The starting design was a 67-residue helical minibinder set against a DUF6593 domain-containing protein from an unclassified Peniophora.

Target sequence: MRLIFSSDYLTDTVLLDDQNRQIYATTSSTFERHTEVLKFGYEGPSNLATVNFHNWSPDTIVMGGQELEAKAYLGKPSWLSSRRVFTAANGTAYEWNPEAIGNTWTLSFLNGPEVGRSHSRSLGLIGPNKHPPYLEFSDDPRVLGSLDELVVTYVYLRIRQEKQRRNRRNNALQ

Starting binder sequence: QIFSPAFLRRMSRFANSGGPTKAEQRAFIRRGAREIAARDPRYSERELYGAVARYLKVALRSARLSQ

Predicted starting complex, target first:
Amino acid sequence: MRLIFSSDYLTDTVLLDDQNRQIYATTSSTFERHTEVLKFGYEGPSNLATVNFHNWSPDTIVMGGQELEAKAYLGKPSWLSSRRVFTAANGTAYEWNPEAIGNTWTLSFLNGPEVGRSHSRSLGLIGPNKHPPYLEFSDDPRVLGSLDELVVTYVYLRIRQEKQRRNRRNNALQ
Amino acid sequence: QIFSPAFLRRMSRFANSGGPTKAEQRAFIRRGAREIAARDPRYSERELYGAVARYLKVALRSARLSQ
């Protein structure tokens, strides 16, 4: 299945399925300190999760009435690794892996096959057809049963990645 | 969490009312923030103003995508 982004702003977008149904949205506070992932229901969008970024304390994810420390929820397999491991509420364990170049993240079952990936916008200038940014997930019932958490974890990891890249650029200019 | 289902329905109806003006949007946000602040001491009116504004932005985008 696919979730297509309606905009290039990960913190200000709507995610649509292949039937053009609105499934998720994001909205952020000033300076992206608090990003909400919303889920569309019968009554419109409501809060699914809040991702909190801090300068002086650990990042947190508030979901299902629980506040989780992000680095405990999304653990690194080693301190040097850019990979992040988490276990969804249905008991399925996943690993998010950033590609070394670009903005692509791949999702696998922990110690298993790839079951999802992100796709950056293509303008059709190089390679295949023009397309918006999107997330691709396996139709495996375990993956579809984890979808809310997969979207929330992806949004968190991508925003953290952009903040870290911004910090590296700022340090290089000093 | 902050917003009741009734309030979310009200926001959705407002967003789908045929492209509300910026003045109408500000009035909706102010009224919503004030009403919720009066009933929920966890949040200031200023915090609620920002939250209603952010959710209204999503609702307005959703309405445009549904056209």

All structures and outcomes described here came from computer prediction, and none was measured in an experiment.

The binder's third helix lay across the target's strands and neighboring loops. Its R54 rested against target T27, S28 and S29, while Y55 hydrogen-bonded to target E36 and lay against both that residue and L38. Binder V58 sat on target L38 and P45. K57 and R61 each formed a salt bridge with target D12, and R61 also reached the backbone of D12 and the side chain of V14. Toward the end of the helix, S62 and S66 hydrogen-bonded to target Q22, with S62 also touching target F40, and L65 covered target V14 and Q22. From the first helix, L8 touched target S46 and R9 paired with target E43.

## Round 1: R61Q/L65F

Due to R61Q/L65F, the predicted interaction was severely undermined. Binder R61 had held target D12 through a salt bridge and a backbone hydrogen bond, whereas the shorter, neutral glutamine only grazed target V14. F65 kept the leucine's contacts and extended to target S6 and L16, but binder S62 lost its backbone hydrogen bond to target Q22. Releasing D12 may have cost more than the ring's extra packing repaid, although the two edits were not separated.

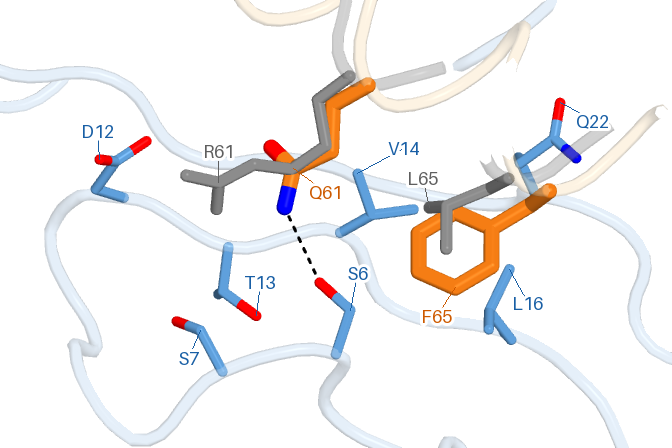
R61Q/L65F near target D12, V14, L16 and Q22, with old side chains in gray, new ones in orange and target residues in blue. These views use one predicted model apiece and draw its polar contacts as dashes; the description keeps to bonds found in a majority of the models.

## Round 2: R54Q

When R54Q was introduced, the modelled complex was much weaker. The arginine in the third helix had lain along target T27, S28 and S29. Glutamine exchanged that packing for a hydrogen bond to the backbone of S28, and binder R61 lost its hydrogen bond to the backbone of target D12. The helix may have settled differently, but these modest changes did not readily explain so large a loss.

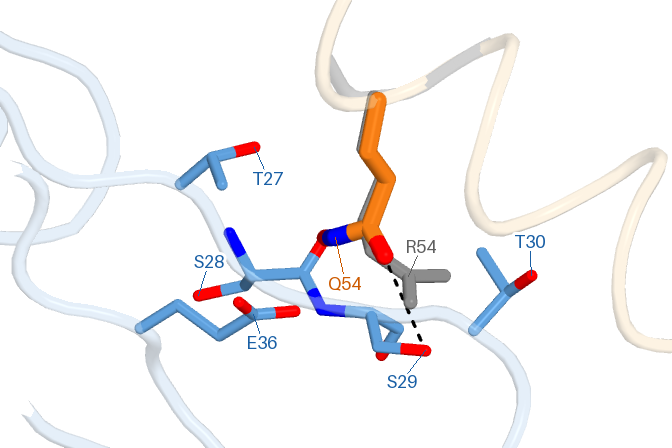
R54Q beside target T27, S28 and S29.

## Round 3: Y55W

Relative to the best design so far, still the starting one, Y55W made the predicted interaction far weaker. Tyrosine had offered a ring to target L38 and a hydroxyl to target E36. With tryptophan, the binder could not be placed on the target with confidence. The broader indole, with its hydrogen-bond donor in a different place, may have been unable to serve both neighbors.

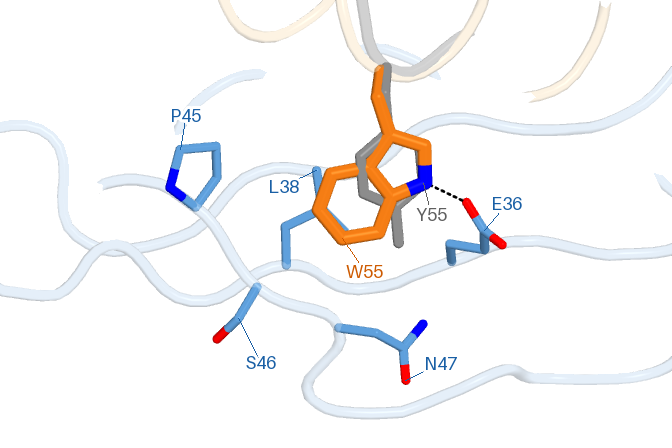
Y55W with target E36, L38 and P45.

## Round 4: L8F/S62T

The L8F/S62T variant's computed affinity sank far below that of the best design so far. Binder L8 had touched target S46, and S62 had fitted against target F40 while hydrogen-bonding to Q22. No reliable arrangement emerged for the variant. Threonine keeps a hydroxyl but adds a branch close to the backbone, and phenylalanine is bulkier than leucine, so either could have crowded the interface.

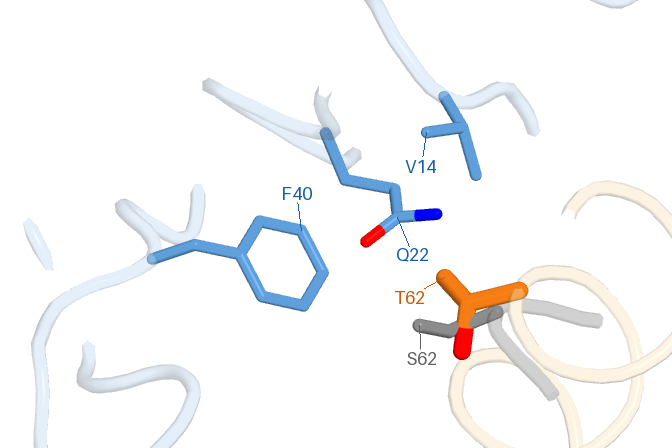
S62T near target V14, Q22 and F40.

## Round 5: S12R

The predicted effect of S12R was favorable for binding. The serine, in the binder's first helix, had made no lasting contact with the target. Arginine was long enough to hydrogen-bond to the backbone of target Y42, and binder Q1 gained a hydrogen bond to the backbone of target N47. A long, positive donor plausibly suited this loop, which offered accessible backbone next to the acidic target E43. S12R was carried forward.

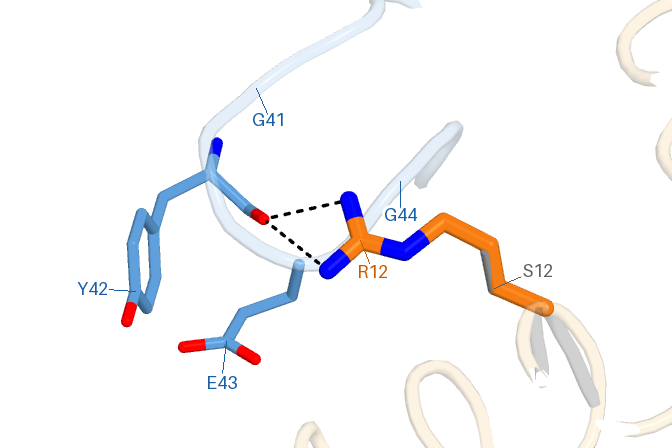
S12R beside the target loop containing G41, Y42, E43 and G44.

## Round 6: R54Q/S62N/S66Q

With R54Q/S62N/S66Q, the modelled interaction was badly undermined. The edits replaced the arginine lying along target T27 to S29 and both serines that hydrogen-bonded to target Q22, and the resulting complex had no dependable geometry. Amides can also form hydrogen bonds, but need more room than serine. Since R54Q alone had already been very costly, the round said little about either serine.

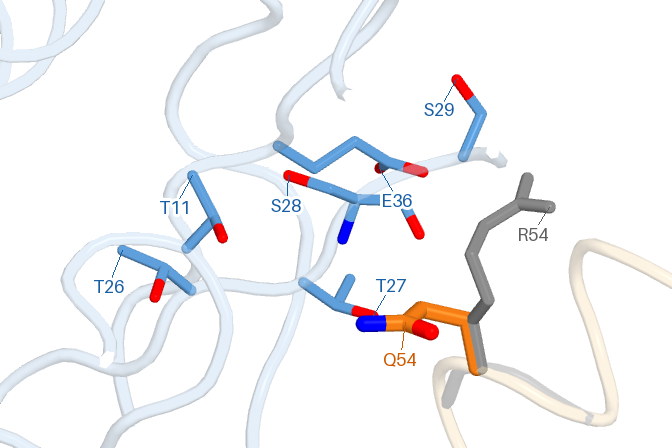
R54Q near target T27, S28 and S29, with the variant superimposed on the earlier design's pose.

## Round 7: L8P/R12M/V58M

When L8P/R12M/V58M was introduced, the complex was predicted to be much weaker. Binder L8 had touched target S46, R12 had bonded to the backbone of target Y42, and V58 had nestled among target T27, L38 and P45. The variant's placement was too uncertain to read new contacts. Each edit carried a plausible cost: proline can disrupt a helix, methionine cannot donate arginine's hydrogen bond, and a longer side chain might not fit the valine's space.

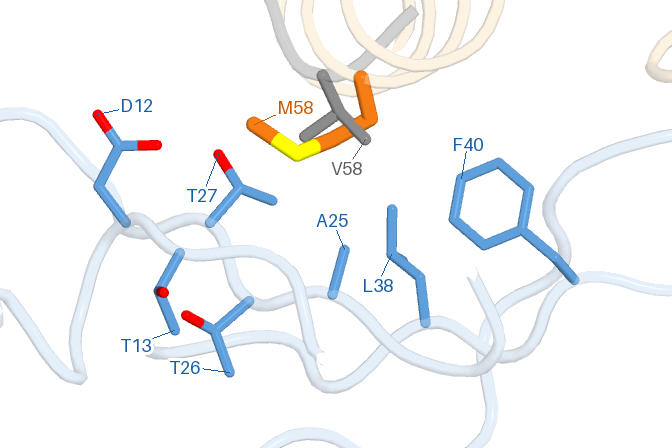
V58M among target A25, T27, L38 and F40.

## Round 8: R12K/K57R

Compared with the best design so far, R12K/K57R made the predicted interaction stronger. Binder K12 preserved the hydrogen bond to the backbone of target Y42, showing that lysine could fill that role too. In the third helix, R57 kept the salt bridge to target D12 and also packed against it, as its broad guanidinium group allows. That added contact may explain the gain, but neither edit was tested alone. Both were kept.

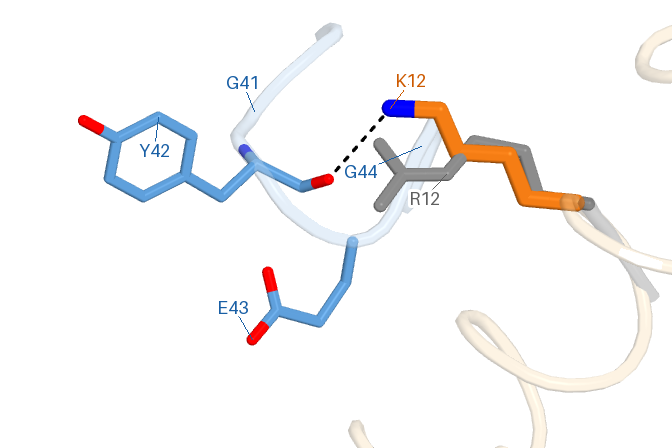
R12K next to target Y42 and E43.

## Round 9: L8R/Y55R/V58M

The expected affinity of L8R/Y55R/V58M fell well below that of the best design so far. Binder L8 had rested on target S46, Y55 on target E36 and L38, and V58 on target T27, L38 and P45. Long, flexible side chains replaced all three, and no trustworthy binding position was found. Changing both residues over target L38 may have spoiled a close hydrophobic fit, though the loss could not be assigned to any one edit.

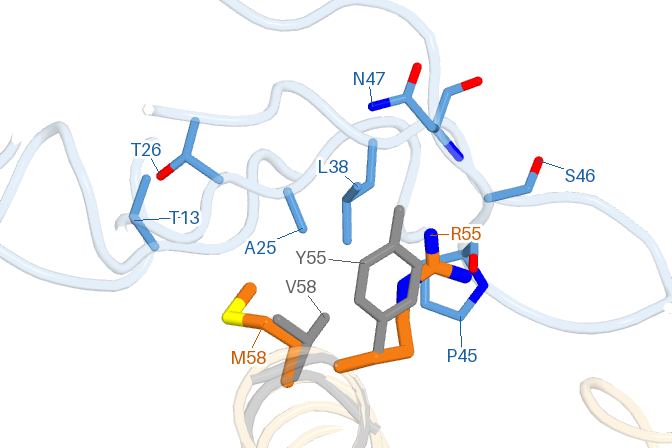
V58M and Y55R near target A25, L38 and P45, with the variant overlaid on the earlier design's pose.

## Round 10: Y55R

Y55R alone was computed to be strongly unfavorable for binding. Arginine might seem a natural partner for target E36, to which the tyrosine had hydrogen-bonded, yet the variant did not settle into a credible complex. The substitution also took a rigid ring off target L38. In this background, a complementary charge apparently could not make up for that packing.

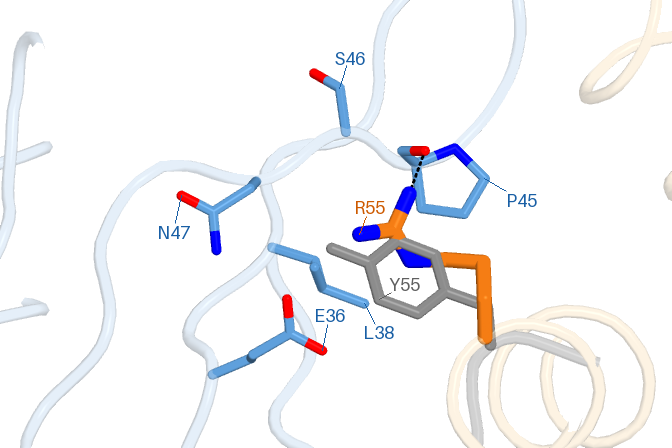
Y55R with target E36, L38 and P45.

## Round 11: Y55H/S62F/L65F

Due to Y55H/S62F/L65F, the computed interaction was greatly weakened. Binder Y55 had bridged target E36 and L38, S62 had engaged target Q22 and F40, and L65 had lain on target S6 and V14. The variant's position on the target remained unresolved. Histidine has less reach than tyrosine, and phenylalanine at 62 replaced a small hydroxyl with a large ring, so lost hydrogen bonds and crowding were both possible causes.

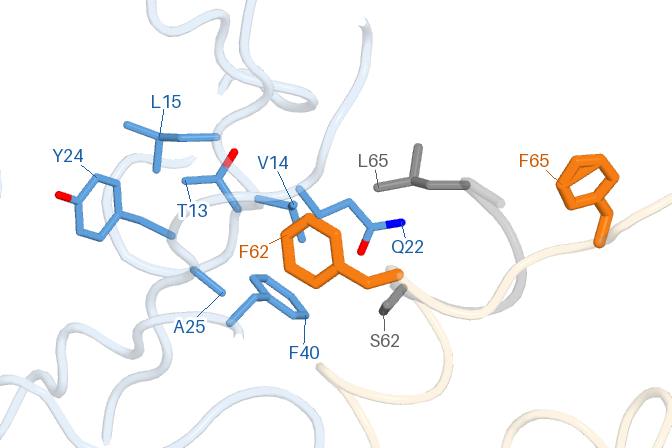
S62F and L65F near target V14, Q22 and F40, with the variant placed on the earlier design's pose.

## Round 12: E24Q/Y55R

When E24Q/Y55R was introduced, the modelled complex was far weaker. Position 24, in the binder's second helix, made no persistent target contact before or after. R55 lay on target L38 and hydrogen-bonded to the backbone of target P45, but did not take over the tyrosine's interaction with target E36. Meanwhile, binder P5, L8 and K12 lost their respective contacts with target E43, S46 and Y42. The arginine seemed to have been accommodated at the expense of the first helix's hold.

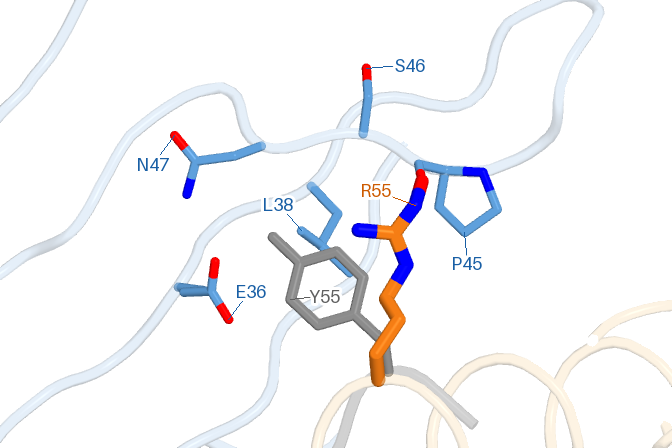
Y55R among target E36, L38, P45 and S46.

## Round 13: Q1D/Y55R/A59F

Relative to the best design so far, Q1D/Y55R/A59F made the modelled interaction stronger. R55 formed a salt bridge with target E36, lay on L38 and hydrogen-bonded to the backbone of P45. Binder A59 had made no stable contact, but F59 covered target G44 and P45, where the absence of a glycine side chain and the flat proline ring suit an aromatic partner. At the binder's N-terminus, D1 kept the hydrogen bond to the backbone of target N47 and packed against that residue, despite lying near the like charge of target E36. Binder R54 lost contact with target T27.

Because Y55R alone had fared so poorly, the gain depended on one or both of its companions. F59 may have supplied the aromatic packing lost with the tyrosine, and D1 may have helped orient the arginine. All three edits were carried forward.

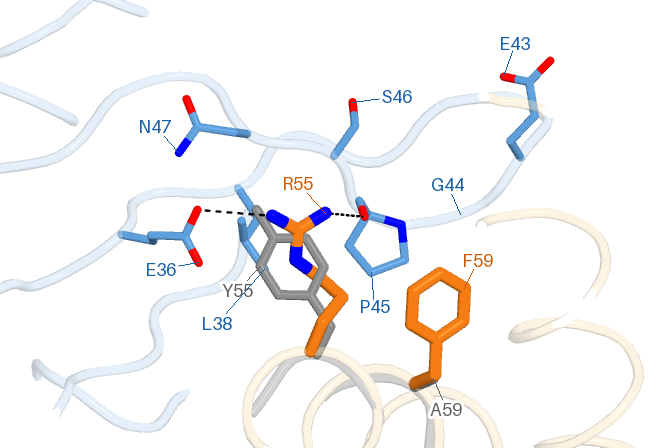
Y55R and A59F with target E36, L38, G44 and P45.

## Round 14: F59Y/R61A

The F59Y/R61A variant's predicted affinity dropped below that of the best design so far. Y59 stayed on target P45 and hydrogen-bonded to its backbone, but no longer covered G44. Binder R55 lost its own bond to that backbone, and L8 left target S46. Alanine at 61 gave up all of the arginine's contacts with target D12 and V14, while binder R54 gained a backbone hydrogen bond to target T27. The lost salt bridge was a likely contributor, as in round 1, though F59Y could have shared the responsibility.

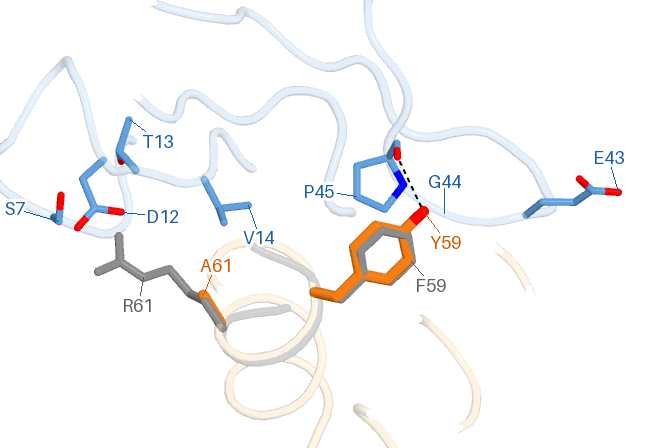
F59Y and R61A with target D12, V14, G44 and P45.

## Round 15: R55Y/R61L

The modelled effect of R55Y/R61L was unfavorable for binding. The restored tyrosine regained its original contacts with target E36 and L38, in place of the arginine's salt bridge and its bond to the backbone of target P45. L61 packed against target T13 and V14 but could not pair with D12. Binder R54 gained packing on target T27 and S28, while D1 came away from target N47. Hydrophobic contact apparently did not compensate for the polar links lost across these sites.

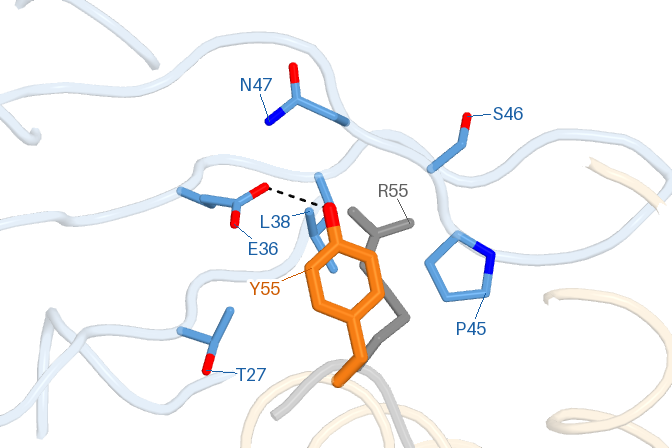
R55Y near target E36, L38 and P45.

## Round 16: D1H

Owing to D1H, the predicted interaction was sharply undermined. Aspartate had packed against target N47 and hydrogen-bonded to its backbone, whereas histidine found no consistent partner. Removing the negative charge near target E36 thus brought no net benefit. The N47 contact probably mattered, although its loss in round 15 had accompanied a milder decline, so it may not explain the whole effect.

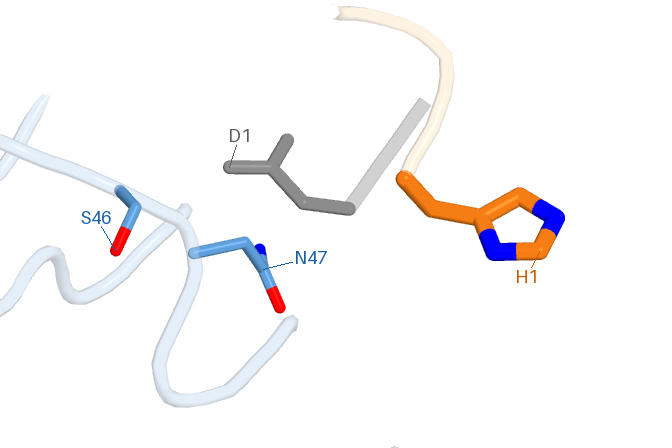
D1H beside target S46 and N47.

## Round 17: R55L/V58T

When R55L/V58T was introduced, the computed complex was much weaker, and its arrangement was uncertain. Leucine could reproduce neither R55's salt bridge with target E36 nor its hydrogen bond to the backbone of target P45. Threonine resembles valine in shape, but would bring a hydroxyl into the largely nonpolar contact with target T27, L38 and P45. Either mismatch could have caused the loss.

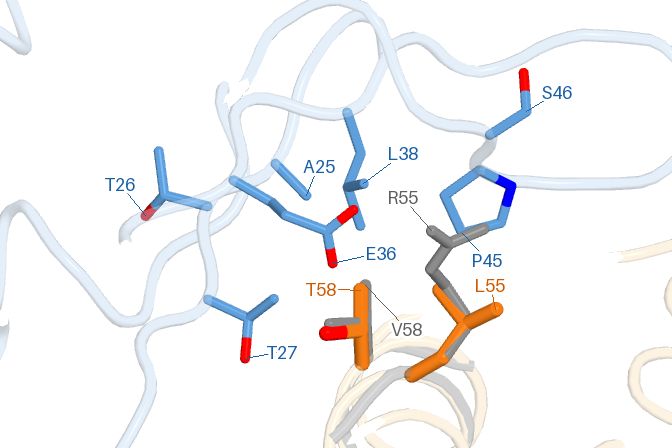
V58T and R55L near target T27, E36, L38 and P45, with the variant mapped onto the earlier design's pose.

## Round 18: R54T

Relative to the best design so far, R54T left the predicted interaction about as strong as before. By this stage R54 touched only target S29. Threonine rested on target T27 instead, and binder R57 lost its salt bridge with target D12. Position 54 therefore did not need a long, positive side chain in this background. The contrast with R54Q might reflect either the different side chain or the interface changes made since. The edit was not kept.

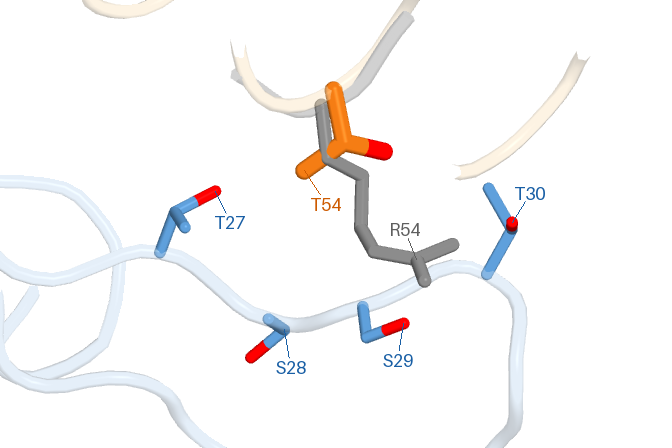
R54T beside target T27, S28 and S29.

## The resulting design

The best design overall was the one from round 13, which differed from the start by Q1D/S12K/Y55R/K57R/A59F. It was predicted to bind far better than the starting design, with a confidently modelled interface.

Final binder sequence: DIFSPAFLRRMKRFANSGGPTKAEQRAFIRRGAREIAARDPRYSERELYGAVARRLRVFLRSARLSQ

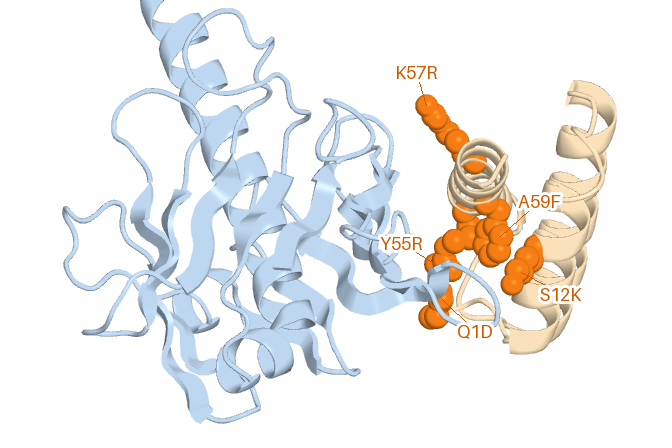
The whole final complex, with the target in pale blue, the binder in pale orange and the side chains that differ from the start as orange spheres.

The predictions favored a third helix with a nonpolar center and charged flanks. At the center, compact V58 sat on target T27, L38 and P45, and aromatic F59 covered target G44 and P45. On one flank, R57 and R61 paired with target D12. On the other, position 55 did best with a side chain that both lay on target L38 and bonded to E36: tyrosine originally, or arginine when accompanied by D1 and F59. Small hydroxyl residues at 62 and 66 met target Q22, and L65 covered target V14. Outside that helix, the predictions favored lysine or arginine at 12 to reach the backbone of target Y42, and aspartate over histidine at 1 beside target N47. Binder P5, L8 and R9 completed the contact around target E43 and S46.

The clearest things to avoid were the single edits with large predicted losses: R54Q, Y55W, D1H, and Y55R without its supporting changes. Variants that removed the charge at 61, replaced L8 or V58, or enlarged S62 or L65 also fared worse, but always alongside other edits, so those warnings were less certain.